# Nanobody substitutions against a bacterial gliding motility protein

The nanobody covers a mixed surface on its target, a bacterial gliding motility protein: a helix bearing acidic and other polar side chains, a neighbouring strand with its flanking loops, and the start of a second helix. Every structure and binding effect described here is a computational prediction, and none has been measured.

Target sequence: MKYTLAHEQLNGIEEVLQKDLMELGVHCVVLIDMAGNIIADLDNGEMGHDVYTLAALAAGNFGAISAMAKIIGEDEFSLLFHKGKRENIHFSKVMNDFLLVTIFGKETSLGFLRLKVAESIGKMEKILGP

Starting nanobody: EVQLLESGGGEVQPGGSLRLSCAASGFTFSRYQMSWYRQAPGKQREWVSVIYAFGATKYAESVKGRFTISRDNAKNTLYLQMSSLRAEDTAVYYCAKKNRYGEISAFEELNYWGQGTLVTVKP

Backbone model:
């Protein structure tokens, strides 16, 4: 389901993601709704033409993982993270309706990333409102 | 309707400078993230630089220190100042407006593109 967001909310979200995550040194952040529509997309241009595919796959992947969690008796998994040789990908919910996707390298520890992601989510939830 | 019109391309010697302009209309320019991309013959379009509505700028590693993106919101114009040009900078340069959430579907293009301006750096 698409949400109606004001330009000021969108600009505020982009500023939070820039300051809290991109300036931390992550390679790419994408905020999407659960249908795969992109709300915000920040990177250094390295992911440009593939961001649509990533968003759609992330939304589908999150849906599949959430269903698996329910099958084994969990409401959700507390950590959604994939480690690659060069790049890592992390997923977090924002307000149950959005998914934050973060791509980062070995220079950023998962523990520190999770802390900064939690801080970013708090700020974004205030911008998105009740 | 959205229109992006690039200008300022041309032929230049290695080490030379050019300034590209992109005149924008049909949207509230100051509210949108704007970018430059380029496409060399036989290559995929690649990102060059971005300027966000909140003012931050970013550059591809290959152009850092040589190119400067800027915008004039009063004139609805995006700029790319290019200096220390090299043969590998030869490409068609495109201005791009980033579409906002709610303006496109998940399967539509994220950017609205200009028609491009050719920059040729002689070998």
């Amino acid at each position: 389901m698409k949400y109606t967001l004001a330009h000021e909310q969108l600009n505020g979200i982009e500023e939070v993601l820039q300051k809290d995550l991109m300036e931390l040194g992550v390679h790419c952040v994408v905020l999407i709704d659960m249908a795969g529509n992109i709300i915000a997309d920040l990177d250094n241009g390295e992911m440009g033409h593939d961001v649509y595919t990533l968003a759609a796959l992330a939304a589908g992947n999150f849906g599949a993982i959430s269903a698996m969690a329910k099958i084994i008796g969990e409401d959700e998994f507390s950590l959604l993270f994939h480690k690659g040789k060069r790049e890592n990908i992390h997923f977090s919910k924002v307000m149950n309706d959005f998914l934050l996707v973060t791509i980062f390298g070995k220079e950023t520890s998962l523990g520190f990333l999770r802390l900064k992601v939690a801080e970013s989510i708090g700020k974004m939830e205030k911008i998105l409102g009740p | 309707e959205v229109q992006l019109l690039e200008s300022g391309g041309g032929e230049v010697q290695p080490g030379g400078s050019l300034r590209l302009s992109c005149a924008a209309s049909g949207f509230t320019f100051s509210r949108y993230q704007m970018s430059w991309y380029r496409q060399a013959p036989g290559k995929q379009r690649e990102w060059v630089s971005v300027i966000y509505a909140f003012g931050a700028t970013k550059y591809a590693e290959s152009v850092k220190g040589r190119f400067t993106i800027s915008r004039d919101n009063a004139k609805n114009t995006l700029y790319l100042q290019m200096s220390s040009l090299r043969a590998e900078d030869t490409a068609v340069y495109y201005c791009a407006k980033k579409n906002r959430y709610g303006e496109i579907s998940a399967f539509e293009e994220l950017n609205y593109w200009g028609q491009g301006t050719l920059v040729t750096v002689k070998p």

Residues are numbered sequentially along each chain, without an antibody numbering scheme. Each candidate makes one substitution in the current lead, initially the starting nanobody, and is compared with it.

1. Y101V is expected to hurt binding. The binder's Tyr101, in CDR3, lies against target residues including Leu5, Leu10 and Ile39, and hydrogen-bonds to the target's Asp33 and the backbone of Tyr3. With valine, the complex cannot be modelled reliably, perhaps because the side chain has neither the reach nor the hydroxyl. Tyrosine stays.

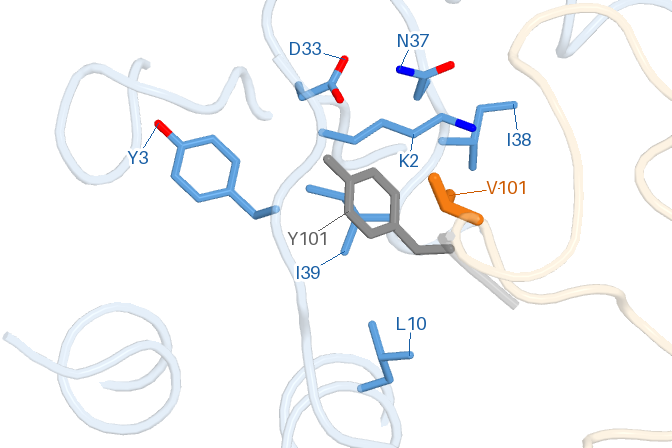
Y101V laid onto the earlier pose near target Tyr3, Leu10, Asp33 and Ile39, with the old side chain gray, the new one orange and target residues blue. The close-ups each come from a single predicted structure, whose polar contacts are dashed; the discussion ignores those that don't recur across predictions.

2. F54K comes out behind in the prediction. Phe54, in CDR2, rests on Glu14, Glu15 and Gln18 of the target helix, whereas the lysine variant finds no dependable placement. A positive charge might seem suited to two glutamates, but the ring probably serves to cover the hydrocarbon portions of their side chains. The current lead is unchanged.

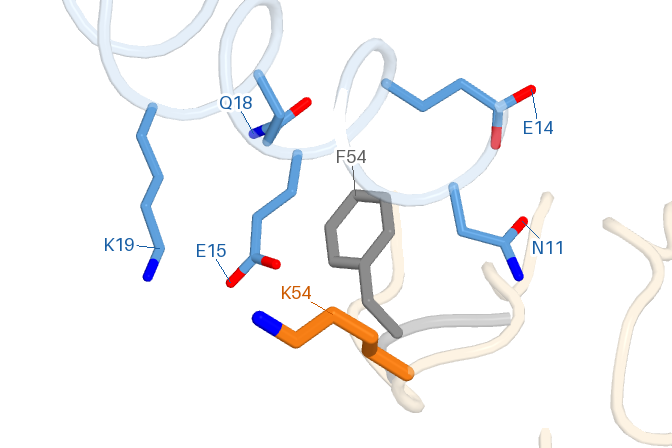
F54K laid onto the earlier pose beside target Glu14, Glu15 and Gln18.

3. R31F is predicted to be harmful. Arg31, in CDR1, leans on the target's His7, and with phenylalanine the binder's position becomes uncertain. A ring could in principle also sit against histidine, so this contact does not explain the result. The substitution is dropped.

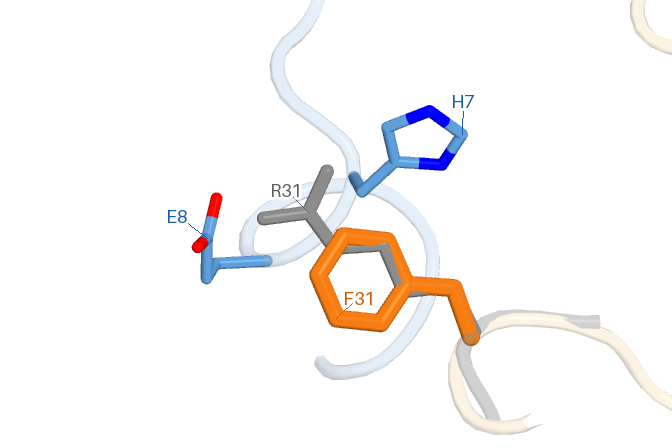
R31F laid onto the earlier pose near target His7 and Glu8.

4. Y101G is predicted to bind more weakly. Glycine removes the whole side chain that spans the target's Leu5, Leu10 and Ile39 and reaches Asp33, and no convincing bound arrangement remains. Extra flexibility in CDR3 may add to the cost. The current lead keeps Tyr101.

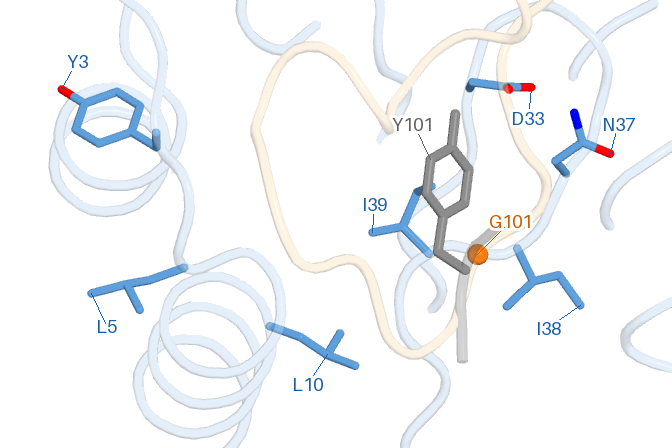
Y101G among target Tyr3, Leu5, Leu10, Asp33 and Ile39.

5. R31D is expected to help. Aspartate lies against the target's His7 just as arginine does, while in CDR3 the binder's Phe107 gains a contact with target Ala56. With the same partner at position 31, the contacts give no clear local reason for the benefit. This candidate becomes the current lead.

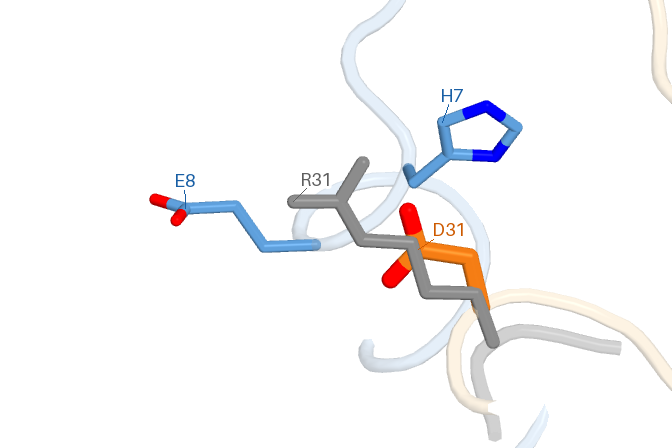
R31D beside target His7 and Glu8.

6. I104L is predicted to be harmless, with no real gain. The backbone of Ile104, in CDR3, hydrogen-bonds to the target's Lys2, while leucine makes no consistent contact. The binder also loses the contacts of Tyr101 with target Leu10 and Phe107 with target Ala56, which suggests these particular interactions are dispensable. Ile104 is retained.

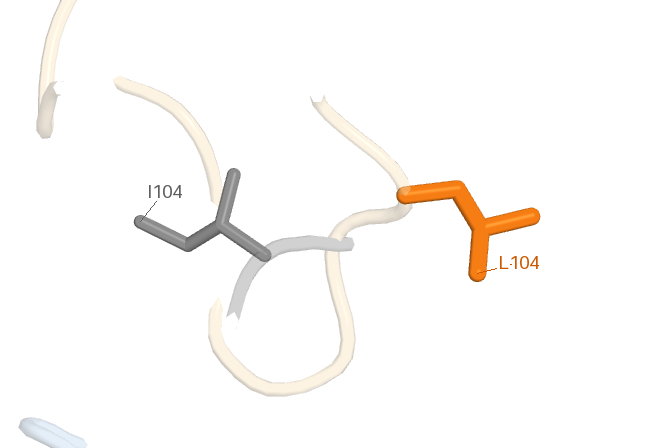
I104L with the old binder laid onto the new pose and no target residue near enough to draw.

7. F54R comes out far behind in the prediction. Arginine replaces the ring covering the target's Glu14, Glu15 and Gln18, and the model no longer places the binder with confidence. Taken with the lysine result, this suggests that a flexible cation is a poor replacement for a flat nonpolar face here, despite the nearby acids. Phe54 stays.

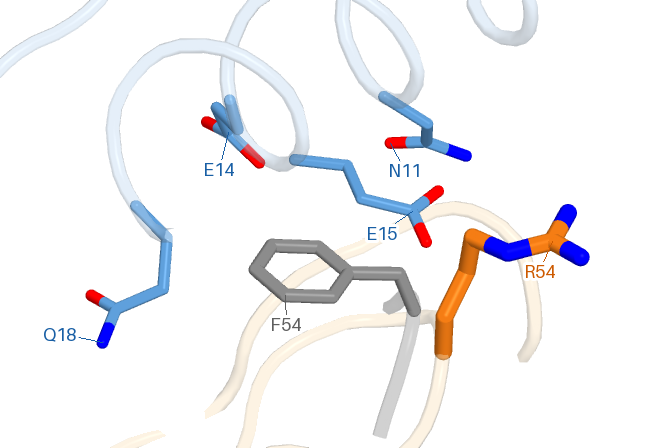
F54R laid onto the earlier pose near target Asn11, Glu14, Glu15 and Gln18.

8. Y32Q comes out about level in the prediction. In CDR1, ring packing against the target's His7 gives way to a glutamine hydrogen bond with the same residue, and the backbone of binder Asp31 gains a bond to target Asn11. Meanwhile, binder Phe107 leaves target Ala56, and binder Leu110 loses its backbone bond to target Tyr52. The gains and losses may cancel, and the substitution is not carried forward.

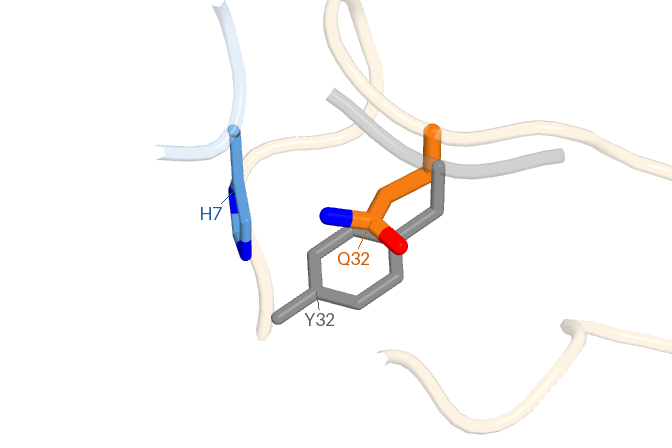
Y32Q next to target His7.

9. E109S is expected neither to help nor to hurt. Glu109, in CDR3, only grazes the target's His49 and Tyr52, and serine just brushes the latter, so this side chain probably contributes little. Elsewhere, binder Tyr32 gains a hydrogen bond to target His7, while Tyr101 and Phe107 lose touch with target Leu10 and Ala56, respectively. The current lead stands.

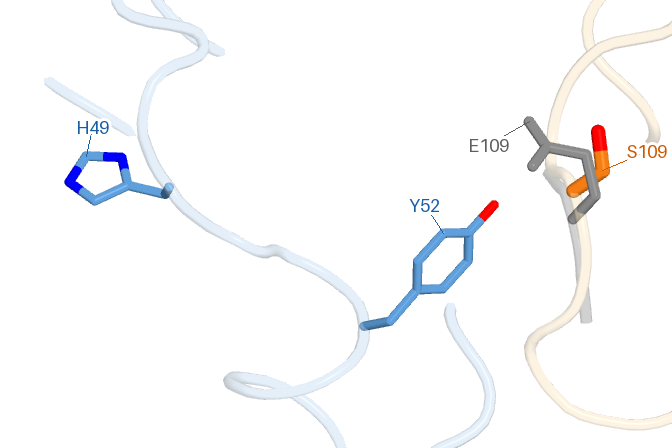
E109S near target His49 and Tyr52.

10. R100Y is predicted to bind much more weakly. Arg100, in CDR3, forms a salt bridge with the target's Glu14, hydrogen-bonds to His7 and Asn11, and lies along His7 and Leu10. The tyrosine variant has no trustworthy pose, plausibly because a rigid, neutral ring cannot reproduce that network. Arginine is kept.

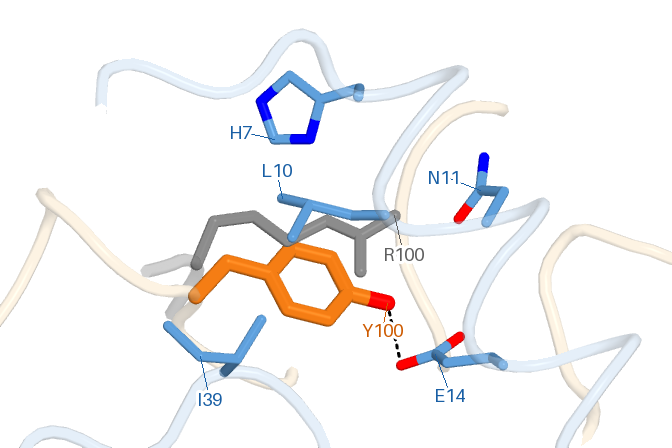
R100Y among target His7, Leu10, Asn11, Glu14 and Ile39.

11. Y101I is expected to hurt badly. In the current lead, Tyr101 hydrogen-bonds to the target's Asp33 and Tyr3 backbone while nestling against Leu5, Leu10 and Ile39. Isoleucine leaves the binding mode unresolved, suggesting that hydrophobicity alone does not satisfy this partly polar site. The candidate is set aside.

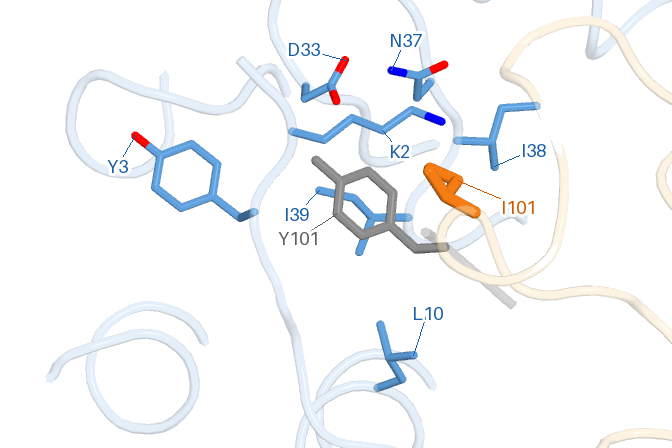
Y101I laid onto the earlier pose near target Tyr3, Leu10, Asp33 and Ile39.

12. R100E is predicted to be very harmful. It puts a negative charge where arginine pairs with the target's Glu14 and bonds to His7 and Asn11, and no reliable complex emerges. Repulsion may contribute, but neutral tyrosine also fares poorly, so losing arginine's interactions is the likelier common cause. Arg100 remains.

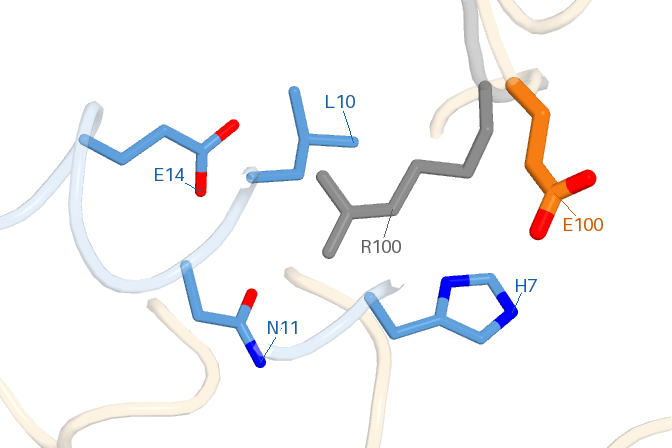
R100E beside target His7, Leu10, Asn11 and Glu14.

13. F107R comes out ahead in the prediction. Phe107, in CDR3, touches the target's Ala56, whereas arginine only skims target Asn37 and Tyr52. The contacts do not account for the gain, although a charged side chain may suit the edge of the interface better than a nonpolar ring. Arg107 joins Asp31 in the current lead.

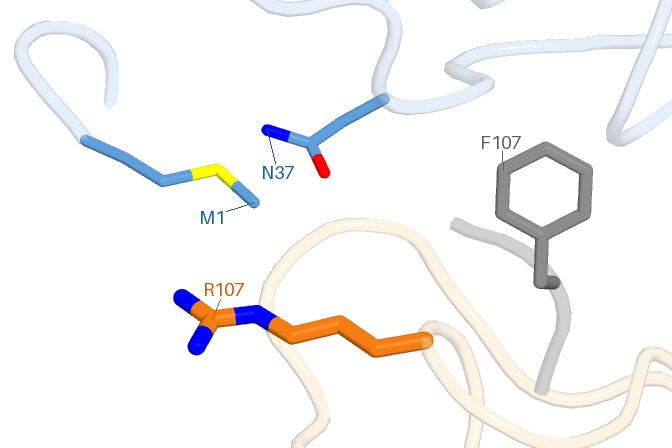
F107R near target Met1 and Asn37, with the old binder laid onto the new pose.

14. Y101W is predicted to bind far more weakly. Tryptophan lies against the target's Ile38 and Ile39 but lacks tyrosine's hydrogen bond to Asp33 and its contacts with Leu5 and Asn37. The binder shifts and makes some new contacts, but its Tyr32 leaves target His7, Phe54 leaves target Glu14, and Lys58 loses its bond to target Gln18. The larger ring apparently does not fit the space that tyrosine occupies, and it is not adopted.

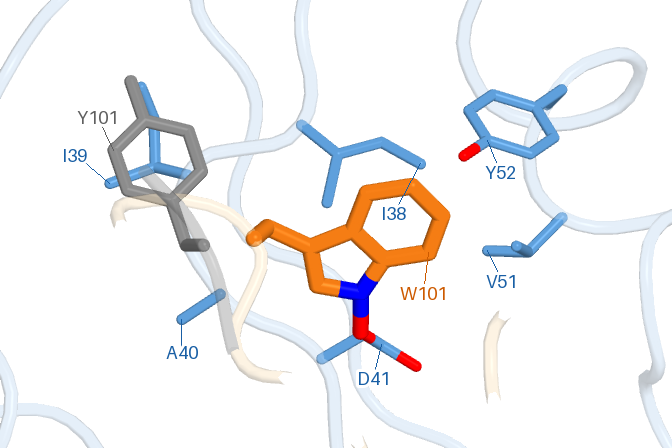
Y101W near target Ile38, Ile39, Asp41 and Tyr52, with the old binder laid onto the new pose.

15. Q33R is predicted to be helpful. The binder's Gln33, in CDR1, scarcely reaches the target's Glu14, while arginine forms salt bridges with both Glu14 and Asp41 and hydrogen-bonds to the Asp41 backbone. Its length and charge appear to link the target's helix and strand, outweighing the loss of the backbone bond from binder Leu110 to target Tyr52. Arg33 is carried forward.

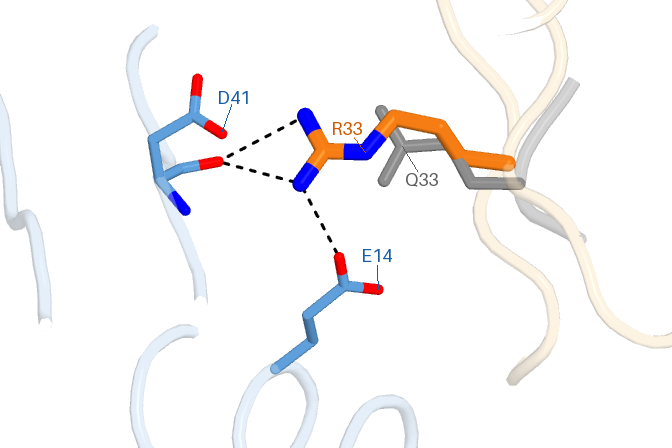
Q33R with target Glu14 and Asp41.

16. D31Y is predicted to bind more tightly. Like aspartate, tyrosine rests on the target's His7 and bonds through its backbone to Asn11. The new hydrogen bonds lie elsewhere, from binder Lys58 to target Asn44 and from the backbones of binder Ala106 and Glu109 to target Tyr52, so the whole nanobody may sit better. Phenylalanine's predicted harm at this position arises in a different background, so the contrast cannot be assigned to the hydroxyl alone. Tyr31 enters the current lead.

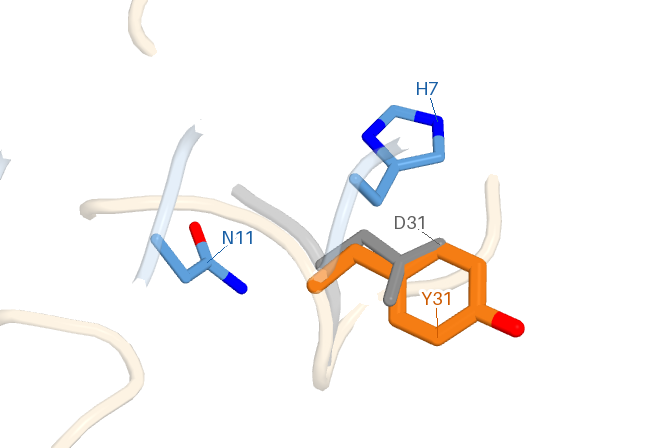
D31Y beside target His7 and Asn11.

The best design overall carries R31Y/Q33R/F107R relative to the start. It comes out far ahead of the starting nanobody in the prediction, although its modelled interface is only moderately confident.

Final nanobody: EVQLLESGGGEVQPGGSLRLSCAASGFTFSYYRMSWYRQAPGKQREWVSVIYAFGATKYAESVKGRFTISRDNAKNTLYLQMSSLRAEDTAVYYCAKKNRYGEISAREELNYWGQGTLVTVKP

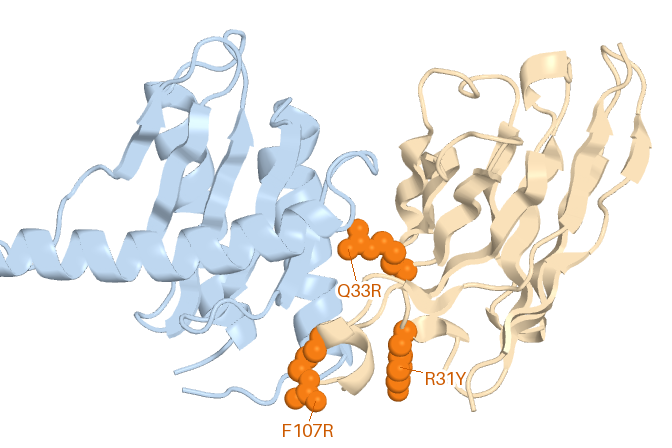
The whole final complex, with the target pale blue, the binder pale orange and the side chains that differ from the start as orange spheres.

Against this target, the predictions favor a binder built around Arg100, Tyr101 and Phe54. Position 100 calls for arginine to engage the target's His7, Asn11 and Glu14. Position 101 calls for tyrosine, whose ring meets a nonpolar patch while its hydroxyl reaches target Asp33, and position 54 prefers its nonpolar ring against the helix. Positive charge is favored where it forms direct salt bridges, as with binder Arg33 between target Glu14 and Asp41. The binder's Lys98 also pairs with Asp41, though no candidate tests it.

Around that core, the predictions favor tyrosine at 31 in the final background and arginine at 107, for less certain reasons, and are indifferent to the substitutions tried at 32, 104 and 109. They argue against shrinking or enlarging Tyr101, replacing Arg100 with a ring or an acid, and putting a cation at 54 merely because the target has glutamates nearby.